# A helical minibinder against a HicB-like antitoxin domain

The surface covered by this binder ran from an acidic loop, across exposed strands, to a helix with more acidic residues at its end. It belonged to a HicB-like antitoxin domain-containing protein from Chroococcales, and the 89-residue minibinder met it mainly with its second and third helices.

Target sequence: MPTLPIFFFNMITYIATIHKDKDSDYGVQFYDFPGCISAGESIEEAKMMAKEALIGHINLMVTDGDVIPTPSTLESILKDKDYQDAVAFTTVEISEAILTNENLYVKNM

Starting binder: MSKEELFEELEEIFDAFAELLEKFRKELGEDDPAVDQYYRNFRRFKERLEKNKDKLSEKTAREYLLQLILMYEIFERRIEKRIEERRRR

Computed backbone of the complex, before any changes:
Amino acid sequence: MPTLPIFFFNMITYIATIHKDKDSDYGVQFYDFPGCISAGESIEEAKMMAKEALIGHINLMVTDGDVIPTPSTLESILKDKDYQDAVAFTTVEISEAILTNENLYVKNM
Amino acid sequence: MSKEELFEELEEIFDAFAELLEKFRKELGEDDPAVDQYYRNFRRFKERLEKNKDKLSEKTAREYLLQLILMYEIFERRIEKRIEERRRR
Repeated sequence: MPTLPIFFFNMITYIATIHKDKDSDYGVQFYDFPGCISAGESIEEAKMMAKEALIGHINLMVTDGDVIPTPSTLESILKDKDYQDAVAFTTVEISEAILTNENLYVKNM
Repeated sequence: MSKEELFEELEEIFDAFAELLEKFRKELGEDDPAVDQYYRNFRRFKERLEKNKDKLSEKTAREYLLQLILMYEIFERRIEKRIEERRRR
């Protein structure tokens, strides 16, 4: 019984790295998504903006037929010296359903 | 590159984004929700970057410039692909 495929949609979790100069706002980057950036005046706002930015970025990639990367681990991200100065990390969860929308299947088929 | 030169390049990228969006709307005569959302995120980030200009290090400004160049390239590819698809119909 495929009762809950949508209820069973795996959440995919990407790590957002949060960066800040002394007096600046918080900047947010995604190691797995070059060009996906956001910012906020607090860590809480930065996390909220990061999720919005990631969803928009992924929607554009999916409609272009791009392959969506698998999440990197925090350990692997921290081996990259460009990310070692992050002041915080947060998780951003998205549903796997966003990765398989109708436009992607039409273009790839 | 100095921080002032970096912000001059950022302004050029923002202008290119706006111009590309106008081209999209003229050629296709429609809005694309994914493209529009992506541009709104870009504009919001640019506004915050300008607010923080004097507070950012040169290293951070350079990293943001690189990220915005990547963002522009993704946006441009999307626009060109949609225009090309329309012309094939």

All structures, and all judgments of whether binding rose, fell or held, were computed rather than measured. Each trial was made on the template, meaning the best design up to that point.

## Trial 1: Gln67 to Ser

Changing the binder's Gln67 to Ser was predicted to impair binding. From helix 3, glutamine had hydrogen-bonded to the backbone of target Gly35 and rested on target Ile37. Serine kept only the Ile37 contact, probably being too short to reach that backbone. The starting design remained the template.

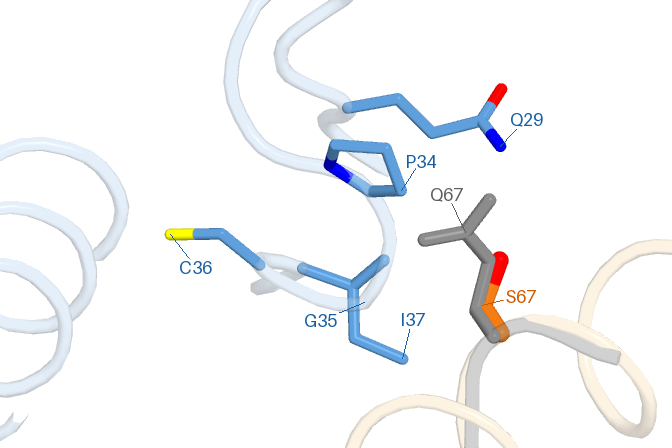
Gln67 to Ser near target Gly35 and Ile37, with the old side chain gray, the new one orange and target residues blue. Only one of the repeated predictions is pictured each time, with dashes for its possible hydrogen bonds; the text goes by what most predictions agree on, which may be fewer bonds.

## Trial 2: Leu68 to Met

With Leu68 to Met, also in helix 3, predicted affinity was essentially unchanged. Leucine had lain against target Ile37, which methionine only grazed, so that contact seemed to matter little. Leucine was retained.

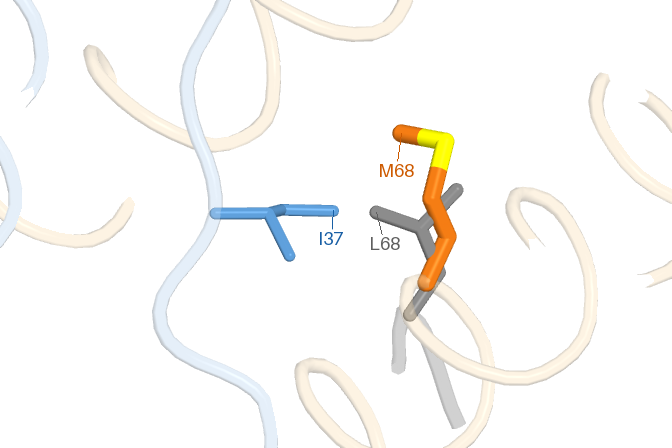
Leu68 to Met beside target Ile37.

## Trial 3: Gln37 to Tyr

Predicted affinity rose when the binder's Gln37, in helix 2, became Tyr. Glutamine had rested only on target Gly56. Tyrosine spread over the target's Ala53, Gly56, His57 and Leu60 and hydrogen-bonded to the Ala53 backbone. Small residues leave a shallow patch on a helix, which a flat ring probably filled well. Nearby, binder Arg40 gained a salt bridge with target Glu52, though a few other contacts lapsed. This became the template.

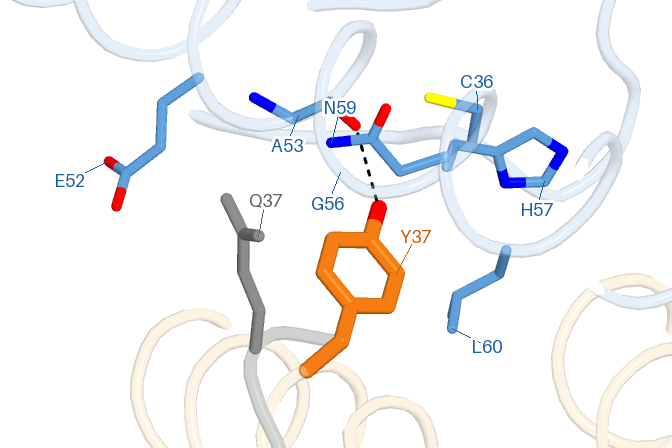
Gln37 to Tyr against target Ala53, Gly56, His57 and Leu60.

## Trial 4: Phe45 to Leu and Lys51 to Arg

Together, Phe45 to Leu and Lys51 to Arg in helix 2 were predicted to improve binding. Leucine touched the target's Ile37 and Ser38, whereas phenylalanine in the template reached only Ile37. Lysine had merely brushed target Glu41, but arginine lay against it and formed salt bridges with both it and target Asp25, as suits a broad guanidinium group. Either substitution could have supplied the gain, and both were carried forward.

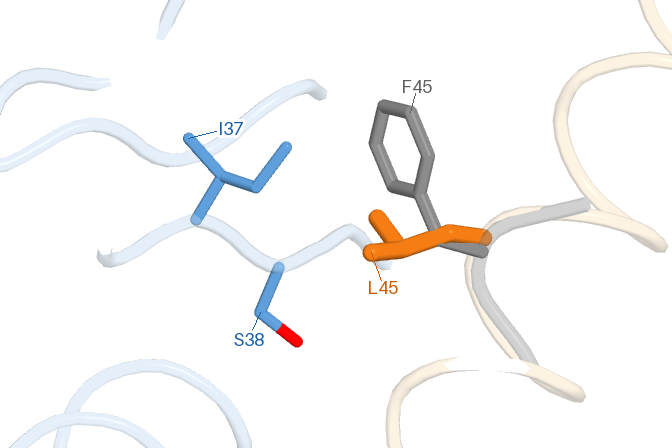
Phe45 to Leu beside target Ile37 and Ser38.

## Trial 5: Arg48 to Lys and Ser57 to Asp

The binder with Arg48 to Lys and Ser57 to Asp was predicted to bind far worse. Arg48, in helix 2, had paired with target Asp25 and touched target Ala39. Ser57, in the following loop, had hydrogen-bonded to target Asp21 through both side chain and backbone. The variant could not be placed reliably, so its contacts were unknown. An aspartate facing Asp21 would plausibly be repelled, but the lysine may also have contributed. Neither was kept.

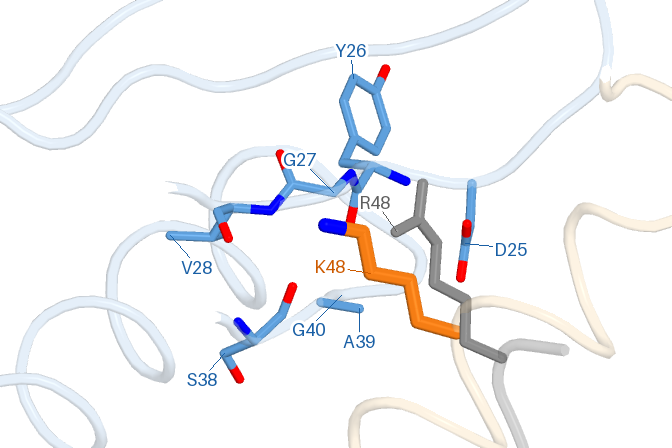
Arg48 to Lys near target Asp25 and Ala39, with the variant laid onto the earlier design's pose.

## Trial 6: Lys55 to Ala

Predicted affinity fell with Lys55 to Ala in the same binder loop. Both side chains touched the target's Asp23 and Ser24, so the contacts did not explain the drop. Losing a positive charge beside an acidic loop was one possible cause. Lysine stayed.

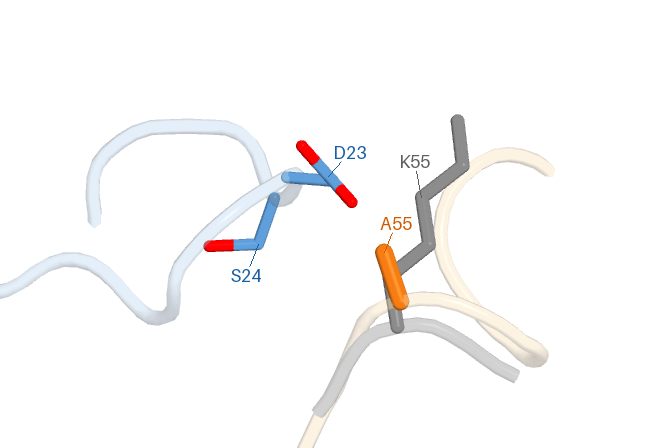
Lys55 to Ala beside target Asp23 and Ser24.

## Trial 7: Arg40 to Asn and Asn52 to Leu

Combining Arg40 to Asn with Asn52 to Leu, both in helix 2, was predicted to impair binding severely. Asn40 made no lasting contact where arginine had paired with target Glu52. Leu52 still touched target Asp25, but lost asparagine's hydrogen bonds to its side chain and backbone, along with the contact to target Ser24. Binder Tyr37 also shifted off the target's His57 and Leu60. The damage could not be assigned to either substitution, and both were dropped.

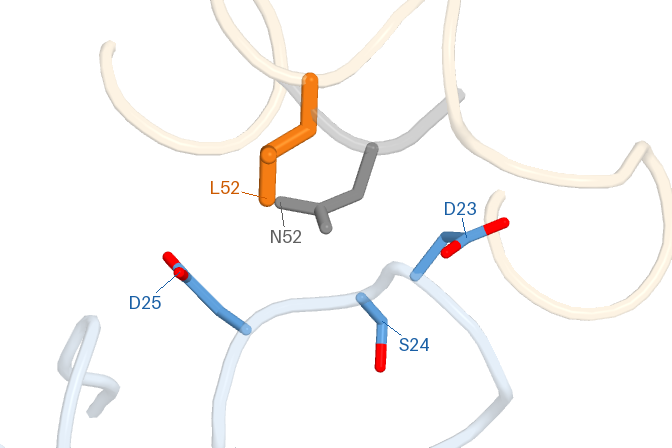
Asn52 to Leu beside target Ser24 and Asp25.

## Trial 8: Met71 to Phe

Met71 to Phe, in helix 3, left predicted affinity much lower. Each residue lay against target Gly35, so the contacts offered no clear reason. A rigid ring may have fitted against the target's backbone less easily than flexible methionine. The template was unchanged.

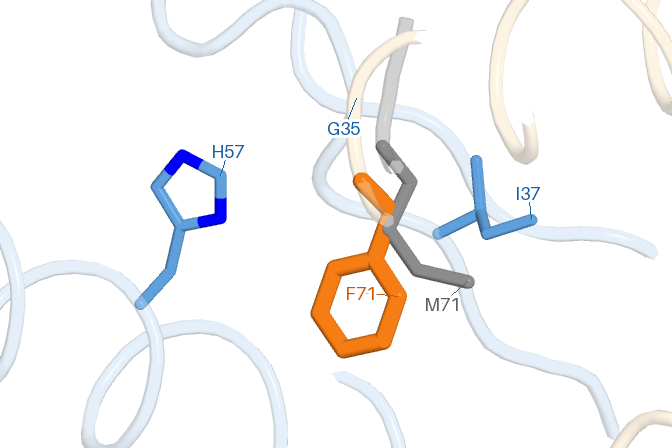
Met71 to Phe near target Gly35, Ile37 and His57.

## Trial 9: Lys59 to Tyr and Leu70 to Gln

Lys59 to Tyr with Leu70 to Gln, both in helix 3, gave a design predicted to bind worse. Lysine's salt bridge with target Asp85 disappeared, and tyrosine only skimmed the target's Lys81, Asp82 and Asp85. Glutamine kept leucine's contact with target Pro34, but offered that nonpolar ring a more polar partner. Either could have been costly, and neither was adopted.

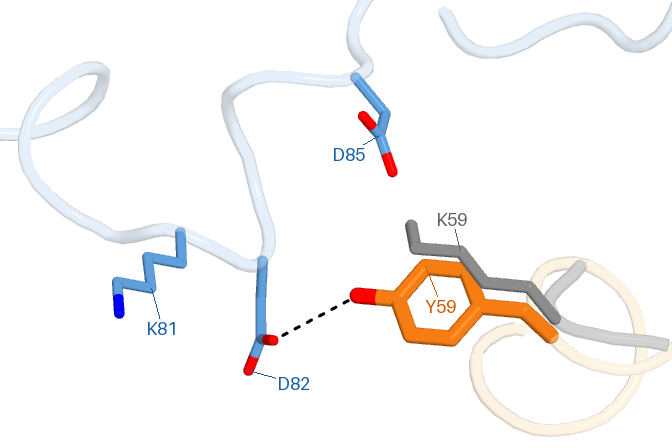
Lys59 to Tyr near target Lys81, Asp82 and Asp85.

## Trial 10: Arg44 to Ile

Replacing Arg44 with Ile in helix 2 was predicted to improve binding. In the template, arginine had formed a salt bridge with target Glu45 and leaned on target Met49. Isoleucine made only glancing contact with the target's Ser38, Ala39 and Met49, so the contacts did not account for the gain. Perhaps a compact hydrophobic residue cost less to bury than a long charged one. This design became the template.

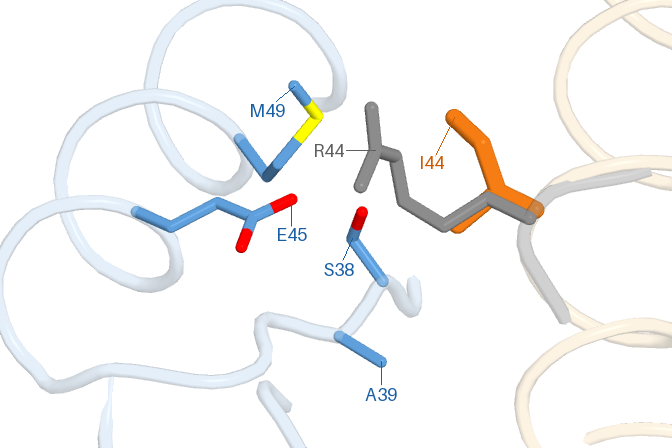
Arg44 to Ile near target Ser38, Ala39, Glu45 and Met49.

## Trial 11: Lys55 to Ala

On the new template, Lys55 to Ala lowered predicted affinity sharply. Alanine again preserved the contacts with the target's Asp23 and Ser24. The repeated loss suggested that lysine's charge or length mattered beyond simple contact, and it was retained.

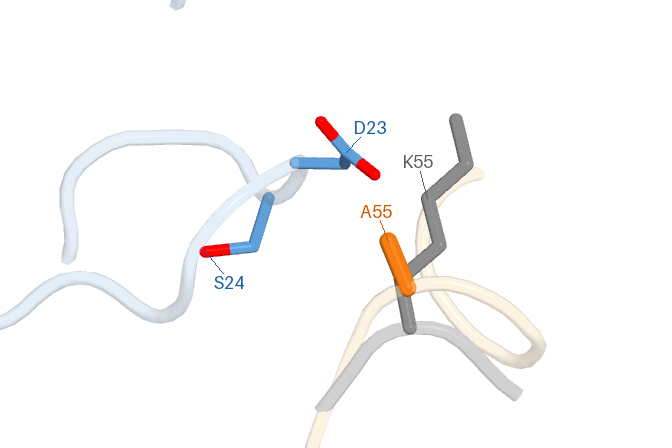
Lys55 to Ala on the later template, beside target Asp23 and Ser24.

## Trial 12: Arg82 to Phe

Predicted affinity fell steeply with Arg82 to Phe, late in helix 3. Arginine had paired with target Asp64, while phenylalanine found no stable partner. Binder Arg78 also lost its salt bridge with target Asp66, so the charge network at this edge appeared to weaken more widely. Arginine stayed.

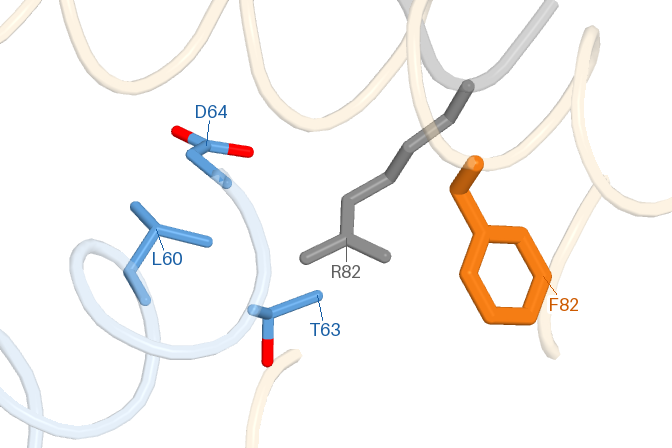
Arg82 to Phe near target Leu60, Thr63 and Asp64.

## Trial 13: Glu63 to Thr

Glu63 to Thr, in helix 3, was predicted to bind far worse. Glutamate had sat close to the like-charged target Asp82, and threonine only brushed target Gln29. Relieving that repulsion might have been expected to help, so the contacts left the result unexplained. Threonine's lower helix propensity may have played a part. It was not kept.

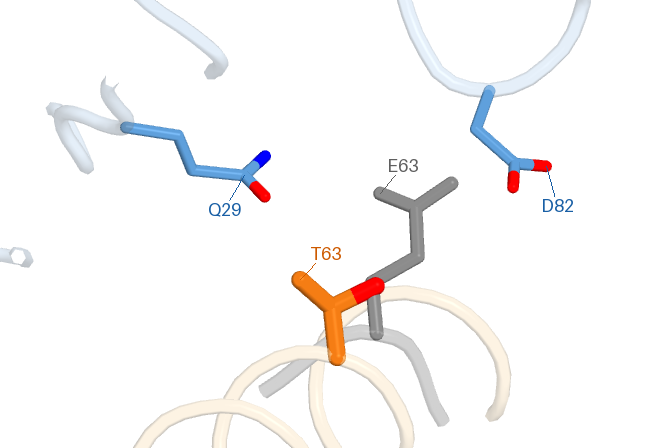
Glu63 to Thr near target Gln29 and Asp82.

## Trial 14: Ile74 to Tyr

With Ile74 to Tyr in helix 3, predicted affinity was far lower. Isoleucine had scarcely reached the target's Pro34 and Gly35, whereas tyrosine contacted its His57 and Met61 and hydrogen-bonded to its Asp66. Elsewhere, binder Arg51 lost packing against target Glu41, and binder Tyr64 against target Ile37. The larger ring may have won local contacts by disturbing the overall fit. Isoleucine remained.

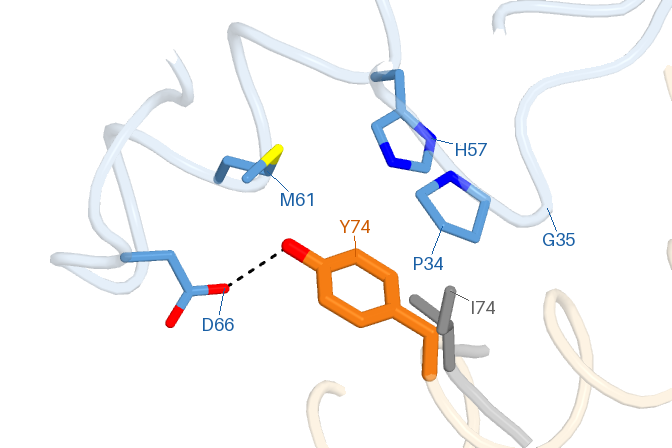
Ile74 to Tyr among target Pro34, Gly35, His57, Met61 and Asp66.

## Trial 15: Tyr64 to His and Gln67 to Ala

Tyr64 to His together with Gln67 to Ala was predicted to impair binding greatly. Both original helix 3 residues had covered target Ile37, and glutamine had also bonded to the backbone of target Gly35. No dependable binding arrangement emerged for the variant. Alanine, like serine earlier, could not be expected to keep that bond, though the histidine's share was unknown. The template stood.

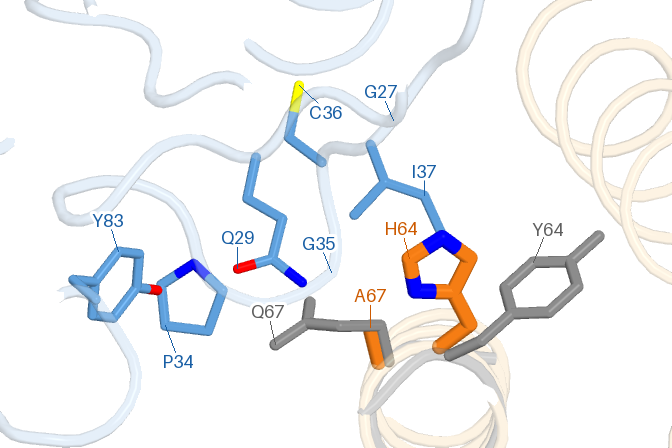
Gln67 to Ala and Tyr64 to His near target Gly35 and Ile37.

## Trial 16: Leu68 to Gln

Leu68 to Gln left predicted affinity about the same. Like methionine, glutamine only grazed target Ile37, again suggesting a tolerant position. Leucine was kept.

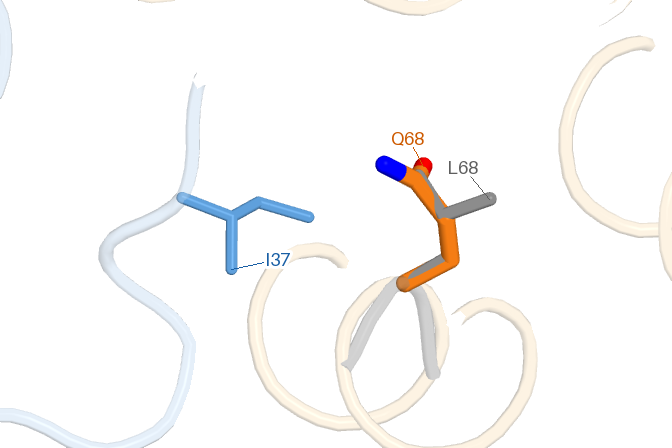
Leu68 to Gln beside target Ile37.

## The final design and what this target wants

The best design came from trial 10 and carried Gln37 to Tyr, Arg44 to Ile, Phe45 to Leu and Lys51 to Arg. It was predicted to bind far better than the start, with a confidently modelled interface.

Final binder: MSKEELFEELEEIFDAFAELLEKFRKELGEDDPAVDYYYRNFRILKERLERNKDKLSEKTAREYLLQLILMYEIFERRIEKRIEERRRR

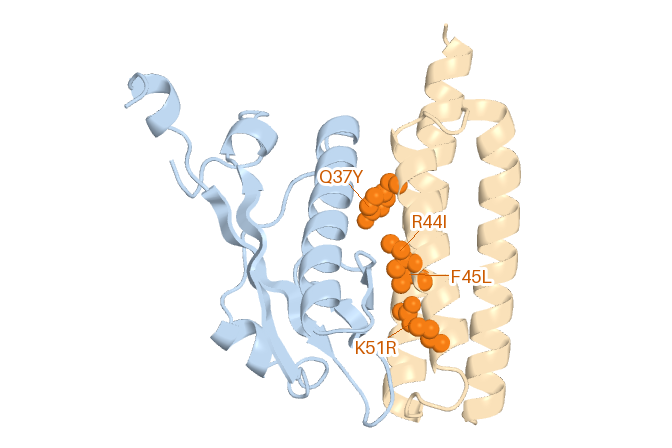
The final complex, with the target pale blue, the binder pale orange and side chains that differ from the start as orange spheres.

In the middle of the site, the predictions favored a binder tyrosine at 37, lying over target Ala53 to Leu60, and isoleucine over arginine at 44. Around the target's Gly35 and Ile37, they favored the binder's Gln67, which reached the backbone, and flexible Met71. Leu45 and Tyr64 covered the same strand but were only varied in pairs, while position 68 was permissive.

At the acidic edges, the predictions favored positive binder side chains: Lys55 beside target Asp23, and Arg82 against target Asp64. Paired trials gave less direct support to the binder's Arg48, Arg51 and Lys59, and to its hydrogen-bonding Asn52 and Ser57 against the target's Asp25 and Asp21.

The predictions argued against aromatic rings at binder positions 71, 74 and 82, against shortening 55 or 67, and against threonine in place of Glu63, despite that residue's like-charged neighbor.